# Fitting a nanobody to the helical surface of FliS

The surface this nanobody covers is a largely helical patch in the C-terminal half of the flagellar protein FliS from Actinomycetes. Leucine, isoleucine and alanine side chains lie there alongside aromatic, polar and acidic ones.

Target sequence: MSADPRARYLHQRVMTATPGQRVVMLYDRLALDLTRADDALADTVSDVYSAGQHVDHAMQIVAELAGSLRHERGGPADNLASIYYYLLGELTAVRGGATARLAGARDIVGTLRDAWSTAVTSTMAPAAAGAWVG

Starting nanobody (VHH): QVQLVESGGGLVQAGGSLRLSCAASGIIVRLTFMAWYRQDPGKQRALVARIFIANITNYDDSVKGRFTISRDNAKNTVHLQMNSLKPEDTAVYYCNAQDFVLLEDYWGQGTQVTVSS

A model of the two together, with the target as the first chain:
């Protein structure tokens, strides 16, 4: 056991998060990344490099969500998987200079985050977590 | 309990228009994937139109340019505007909803659309 009780406590907190809570945490960070990218682009001197780093991190989170989604051909996750692939395409376009597409991507992420936050607050059932690779 | 109630079907002459409506309760339309499916006798239900987050839409090729799916988040409803109707559009039309979290599908009872030549 670490000599630092705070580190032990924090480790236990992370290890006991429900799968649904972990998904909300990913959406929170994803939303933050896209907000930071938008802020960097809106600055008096647009910081395309910094915005690009935030978009890259956001794309990694979307890829993690897509890869963690337990997904069979024709299965119940098809629509959600389609949204993740769409987001990756939009963020790739933003990375390539189509920065107007960032607003639509943020709207999608915000809506998904709203749905998951509501479900977690209402004690989301383990069945929702079953759609994710463990 | 989730309920989806379709309305707006009926008999119409070829070239005419209908507006289908789907009233949802027990789910929030803004936070679900909404769709219209059709079913011909003896066949499986087939996708006609789907609306995703941010009003991203997807249509079967046979209805592109003639049908428009839309939603009204304030009324918690989804619509299918059907223009330039053809006899081959005759079918039972079903509203479908899938939530973002549980990924469970819900279905209405269907509404008949009949297009006469």
């Amino acid at each position: 056991m670490s000599a630092d009780p705070r580190a032990r406590y924090l480790h236990q907190r992370v290890m006991t998060a429900t799968p649904g809570q972990r998904v909300v945490m990913l959406y929170d960070r994803l939303a933050l990344d896209l907000t930071r990218a938008d802020d960097a682009l809106a600055d008096t001197v647009s910081d395309v490099y910094s915005a690009g780093q935030h978009v890259d991190h956001a794309m990694q989170i979307v890829a993690e969500l897509a890869g963690s989604l337990r997904h069979e051909r024709g299965g119940p996750a098809d629509n959600l998987a389609s949204i993740y692939y769409y987001l990756l395409g939009e963020l790739t376009a933003v990375r390539g200079g189509a920065t107007a597409r960032l607003a639509g991507a943020r709207d999608i992420v915000g809506t998904l985050r709203d749905a998951w936050s509501t479900a977690v607050t209402s004690t989301m059932a383990p069945a929702a977590a079953g759609a994710w690779v463990g | 309990q989730v309920q989806l109630v379709e309305s707006g079907g009926g008999l119409v002459q070829a070239g005419g228009s209908l507006r289908l409506s789907c009233a949802a309760s027990g789910i929030i339309v803004r936070l679900t994937f909404m769709a219209w499916y059709r079913q011909d006798p003896g066949k499986q239900r087939a996708l006609v139109a789907r609306i995703f987050i941010a009003n991203i839409t997807n249509y079967d090729d046979s209805v592109k340019g003639r049908f428009t799916i839309s939603r009204d988040n304030a009324k918690n409803t989804v619509h299918l505007q059907m223009n330039s109707l053809k006899p081959e559009d005759t079918a039972v039309y079903y509203c479908n909803a899938q939530d973002f979290v549980l990924l469970e599908d819900y279905w209405g009872q269907g509404t008949q659309v009949t297009v006469s030549s």

All structures and binding effects here are computed predictions, not experimental findings. Residues are numbered sequentially along each chain, without an antibody numbering scheme. Every swap is made in the binder, and each variant is built from and compared with the current lead, the best design so far.

## 1. L103G

Problem: L103 in CDR3 rests against target P76, A77 and L80. Should the L103G variant bind worse than the starting design?

Solution: Yes, it is predicted to bind far worse. No reliable model of the complex emerges, but glycine probably leaves this nonpolar patch uncovered and loosens the loop.

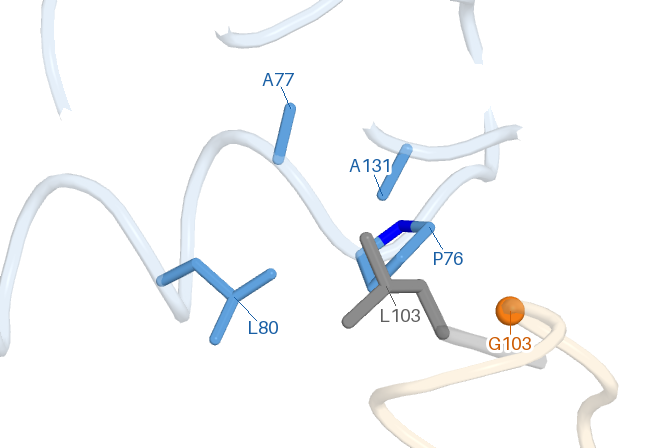
L103G near target P76, A77, L80 and A131, with the old side chain in gray, the new residue in orange and target residues in blue. These views use one predicted model apiece and draw its polar contacts as dashes; the description keeps to bonds found in a majority of the models.

## 2. F100Y

Problem: F100 in CDR3 touches target T111, L112 and A115. Would F100Y be expected to raise or lower binding?

Solution: Lower it, most likely. The variant's placement is uncertain. Tyrosine adds only a hydroxyl, so the site may lack either room or a polar partner for it.

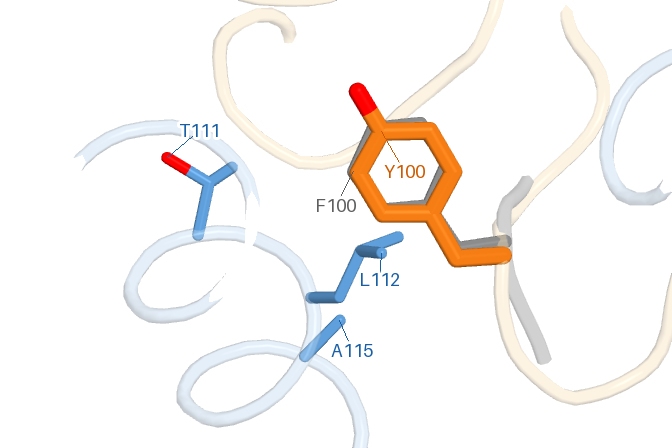
F100Y beside target T111, L112 and A115.

## 3. V101D

Problem: V101 in CDR3 sits against target A115, W116 and A119. Does V101D deserve priority when choosing binders to make?

Solution: No, predicted binding falls sharply. The new contacts cannot be assigned, but burying a carboxylate among two alanines and a tryptophan would probably strip away its water with little in return.

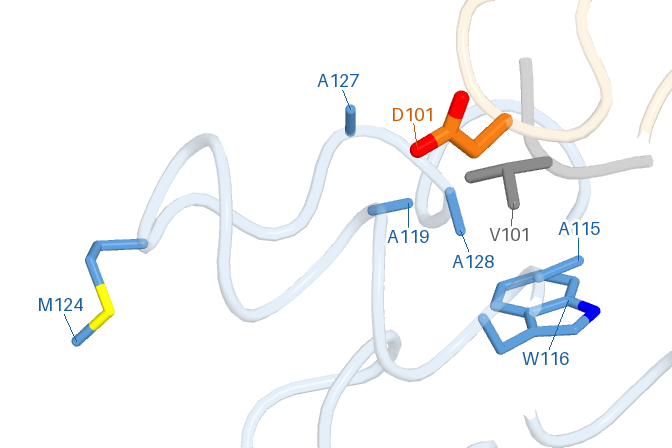
V101D with target A115, W116, A119 and nearby residues.

## 4. F33G

Problem: The ring of F33 in CDR1 covers target N79, L80 and I83. Does F33G leave affinity intact?

Solution: No, computed affinity drops steeply, and no dependable bound structure is found. Removing the ring presumably leaves a gap against this target helix.

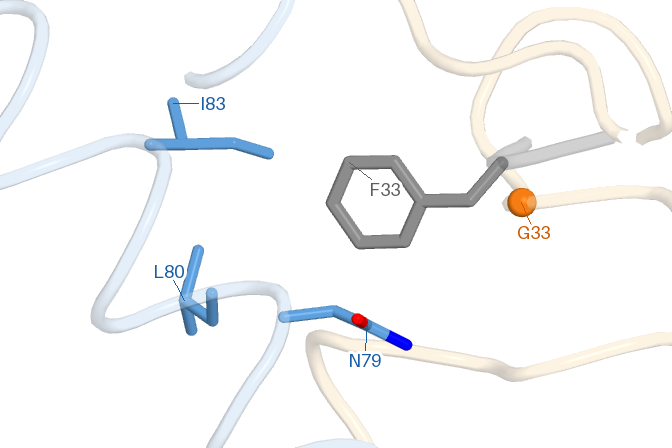
F33G facing target N79, L80 and I83.

## 5. I56M

Problem: I56 in CDR2 leans on target Y86. Should the I56M variant bind worse than the current lead?

Solution: No, it is predicted to bind about equally well, and the swap is not kept. M56 touches target I83 as well as Y86, while binder V101 loses contact with target A115. Methionine seems an adequate hydrophobic substitute, with gain and loss perhaps cancelling.

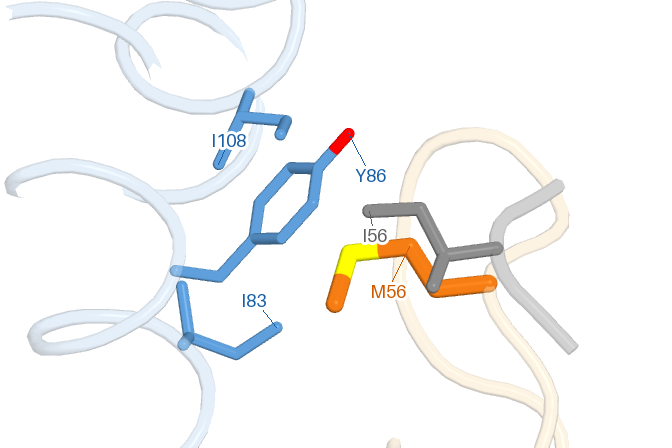
I56M among target I83, Y86 and I108.

## 6. F33Y

Problem: F33Y adds a hydroxyl to the CDR1 ring that meets target N79, L80 and I83. Is binding expected to rise or fall?

Solution: It is expected to fall a long way. With no trustworthy structure, the cause is an inference: the hydroxyl may crowd the helix or be buried without a hydrogen-bond partner.

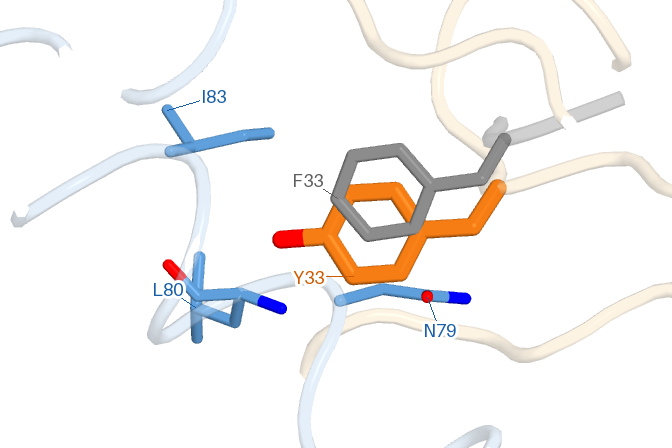
F33Y alongside target N79, L80 and I83.

## 7. R30K

Problem: R30 in CDR1 forms a salt bridge with target D114. Is R30K a swap to prioritize?

Solution: No, modelled binding weakens, and the bound arrangement is unclear. Lysine keeps the charge, but arginine's longer reach and forked guanidinium group may pair better with the carboxylate.

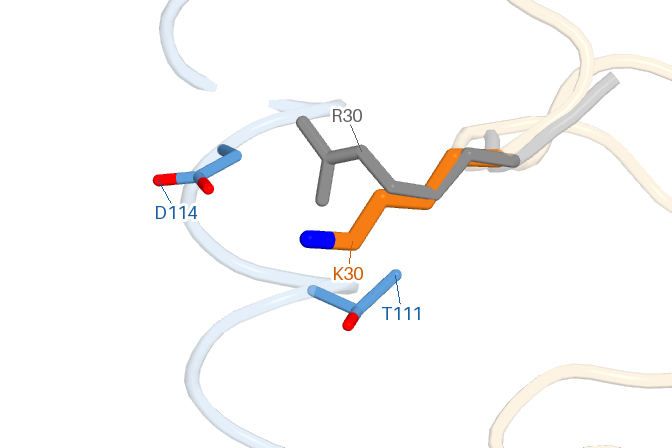
R30K near target T111 and D114.

## 8. Q98D

Problem: Q98 in CDR3 hydrogen-bonds to target N79 and to the backbone of target P76. Does affinity stay the same with Q98D?

Solution: No, predicted affinity increases greatly, and this variant becomes the current lead. D98 keeps the bond to N79 but loses the one to P76. Elsewhere, binder I56 gains target I108, binder F100 trades target T111 for L80, and binder L103 leaves L80. The shorter polar side chain may let the loops settle more favorably, though the contacts alone do not explain so large a gain.

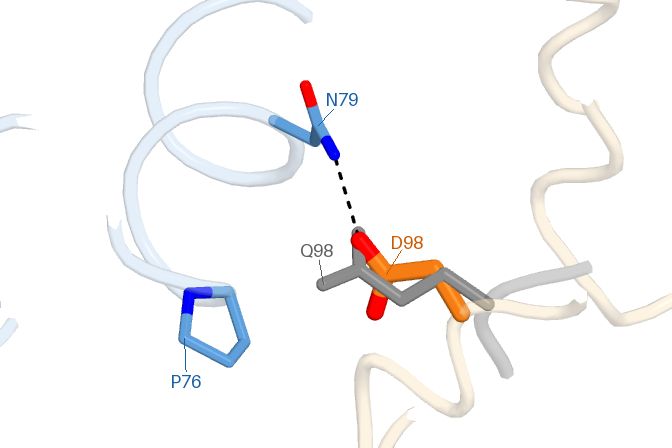
Q98D beside target P76 and N79.

## 9. L31K

Problem: In the current lead, which now carries Q98D, L31 in CDR1 touches target D114 and A115. Would L31K raise or lower predicted binding?

Solution: Lower it, by a wide margin. The complex cannot be modelled with confidence. Although lysine might pair with D114, binder R30 already does so, and leucine's nonpolar bulk probably matters more here.

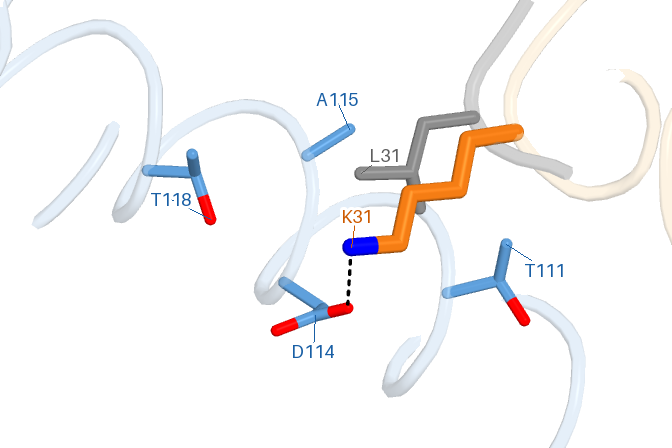
L31K with target T111, D114, A115 and T118.

## 10. I56T

Problem: I56 in CDR2 now spans target Y86 and I108. Should I56T move up the list of binders to make?

Solution: No, it is predicted to bind much more weakly, with no reliable placement. Since methionine is tolerated in the starting design, the likely trouble is that threonine is too small and polar.

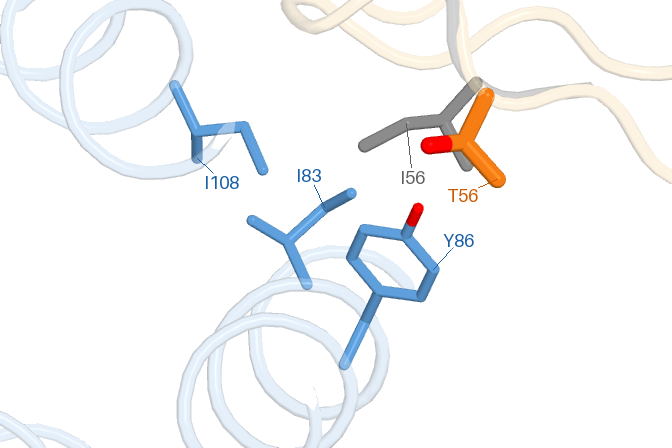
I56T, laid onto the earlier design's pose, near target I83, Y86 and I108.

## 11. L31T

Problem: L31T replaces the CDR1 leucine lying against target D114 and A115. Is affinity preserved?

Solution: No, modelled affinity drops heavily. T31 still touches A115 but no longer reaches D114. Together with L31K, this suggests that the position needs both reach and hydrophobic character.

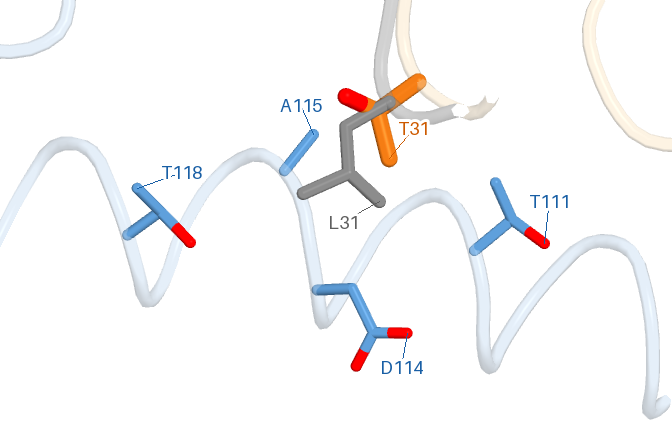
L31T facing target T111, D114, A115 and T118.

## 12. F33H

Problem: F33H puts an imidazole in place of the CDR1 phenyl ring on target N79, L80 and I83. Should this variant bind worse than the current lead?

Solution: Yes, far worse by prediction, and its contacts are unresolved. Histidine is smaller and more polar, so it probably covers L80 and I83 poorly. As with tyrosine, aromaticity alone seems insufficient.

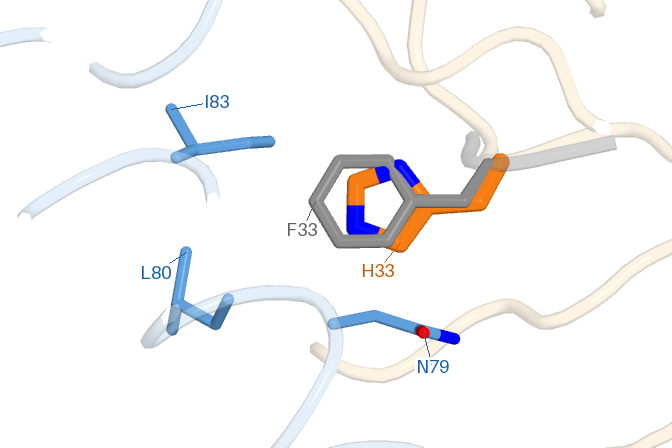
F33H near target N79, L80 and I83.

## 13. R30Y

Problem: R30Y replaces the CDR1 arginine paired with target D114. Which way is binding expected to move?

Solution: Far down, according to the prediction. No convincing bound structure is available, but neutral tyrosine cannot form the salt bridge. Read alongside R30K, this suggests that charge and side-chain shape both count.

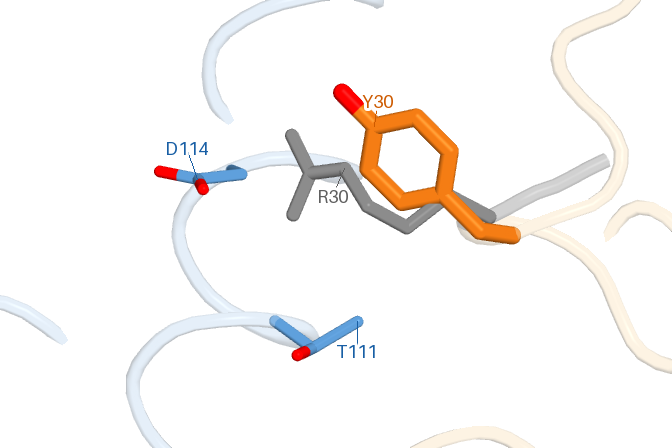
R30Y beside target T111 and D114.

## 14. A54R

Problem: A54 in CDR2 contacts target I108. Is A54R worth prioritizing?

Solution: No, computed binding is much weaker, and the docking is uncertain. Target D107 offers a negative charge nearby, but arginine may be too bulky and polar for a spot where a methyl group meets isoleucine.

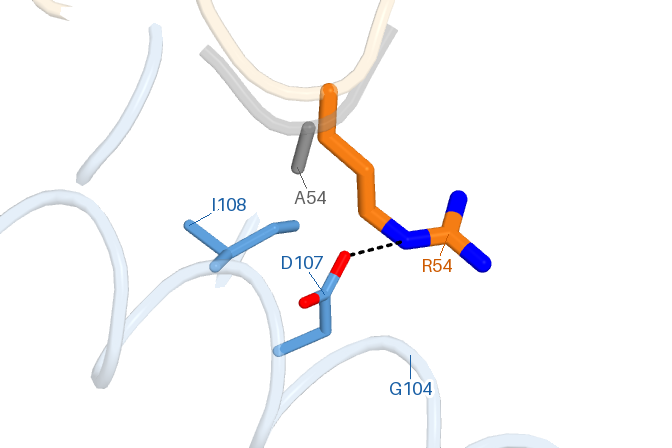
A54R with target G104, D107 and I108.

## 15. F33G with Q98D in place

Problem: F33 in CDR1 still covers target N79, L80 and I83. Does F33G leave affinity intact in this background?

Solution: No, predicted affinity again falls steeply, without a credible model of the complex. Whatever D98 contributes apparently cannot replace the ring.

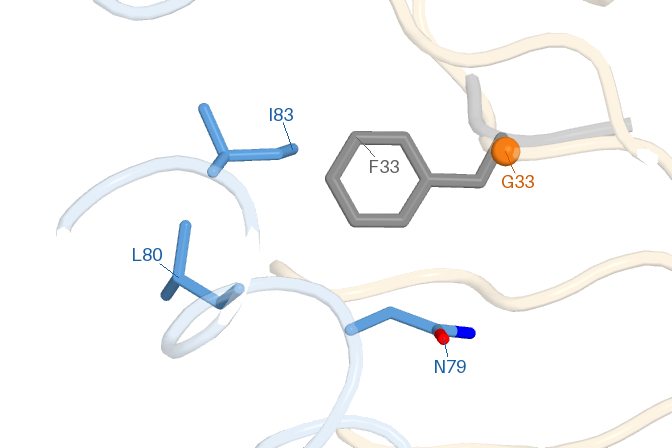
F33G alongside target N79, L80 and I83.

## 16. F100W

Problem: F100 in CDR3 now lies against target L80, L112 and A115. Should the F100W variant bind worse than the current lead?

Solution: Yes, it is expected to bind far worse. W100 keeps those partners and adds target W116, so the contacts do not explain the loss. Tyrosine and tryptophan are both larger than phenylalanine and carry a polar group, which may strain a snug nonpolar site.

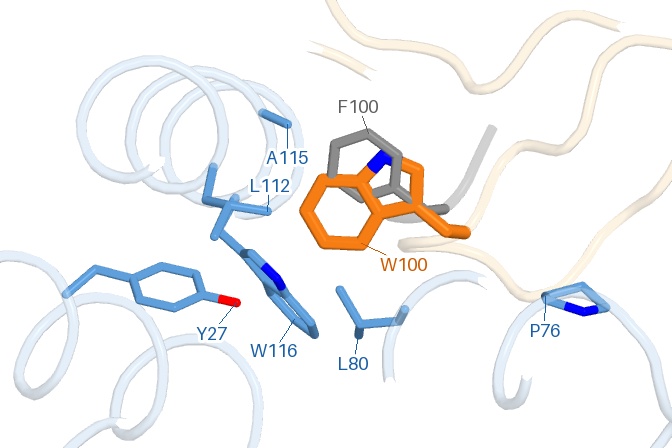
F100W among target L80, L112, A115, W116 and nearby residues.

## 17. D98L

Problem: D98 in CDR3 hydrogen-bonds to target N79. Would D98L be expected to strengthen or weaken binding?

Solution: Weaken it greatly, the prediction says. The bound geometry is in doubt, but leucine's side chain cannot make the bond that glutamine and aspartate both make, which probably accounts for part of the loss.

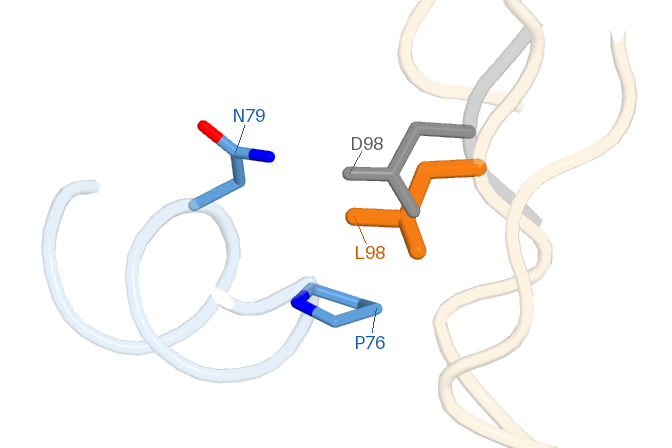
D98L near target P76 and N79.

## 18. V101P

Problem: V101 in CDR3 meets target A115, W116 and A119. Should V101P get priority?

Solution: Yes, predicted binding rises, and the swap joins the current lead. P101 keeps valine's partners and adds a backbone-to-backbone hydrogen bond with target A128. Binder F52 also gains target S82, and binder L102 gains target A119. Unlike aspartate, proline preserves a compact nonpolar surface, and its ring may hold the loop in a favorable shape.

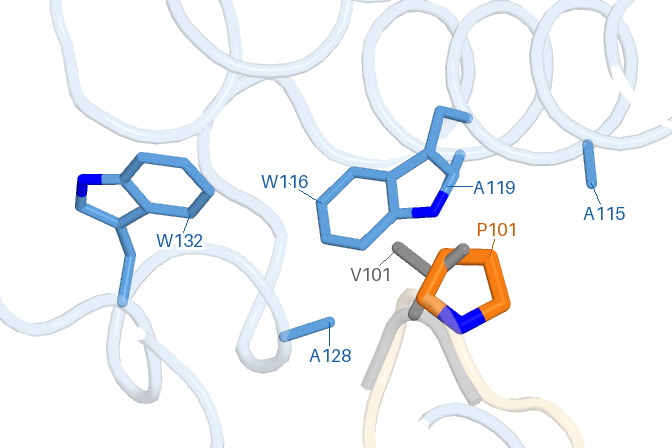
V101P with target A115, W116, A119, A128 and W132.

## The resulting design

The best design overall is Q98D/V101P. It is predicted to bind far better than the starting nanobody, and its modelled interface carries moderate confidence.

Final sequence: QVQLVESGGGLVQAGGSLRLSCAASGIIVRLTFMAWYRQDPGKQRALVARIFIANITNYDDSVKGRFTISRDNAKNTVHLQMNSLKPEDTAVYYCNADDFPLLEDYWGQGTQVTVSS

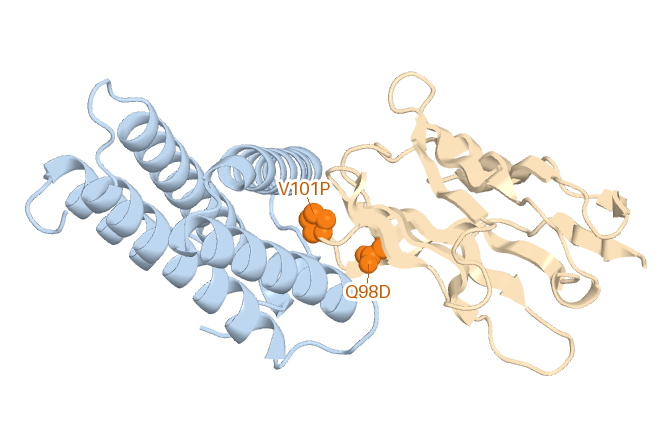
The whole final complex, with the target in pale blue, the binder in pale orange and the Q98D/V101P side chains as orange spheres.

## What this target wants from a binder

The predictions favor closely fitted nonpolar side chains across the helices. Phenylalanine is preferred at binder position 33, over target N79, L80 and I83, and at position 100, against target L80, L112 and A115. Position 31 favors leucine. Position 56 wants a sizeable hydrophobic residue against target Y86, with methionine matching isoleucine in the starting design. Position 101 favors a compact nonpolar residue beside target W116, proline being the best tried. Binder A54 and L103 are worth keeping, though each judgment rests on a single drastic swap.

Among polar contacts, the predictions favor arginine at binder position 30 for target D114, and aspartate at position 98 for target N79. Binder R50, F52, I53 and L102 also line the modelled interface, but their preferences are untested.

The swaps to avoid, by these predictions, are those that cut interface side chains down to glycine, put charged or polar groups at nonpolar contacts, enlarge the rings at positions 33 and 100, or remove the partners of target D114 and N79. Additional contacts do not by themselves mean stronger predicted binding.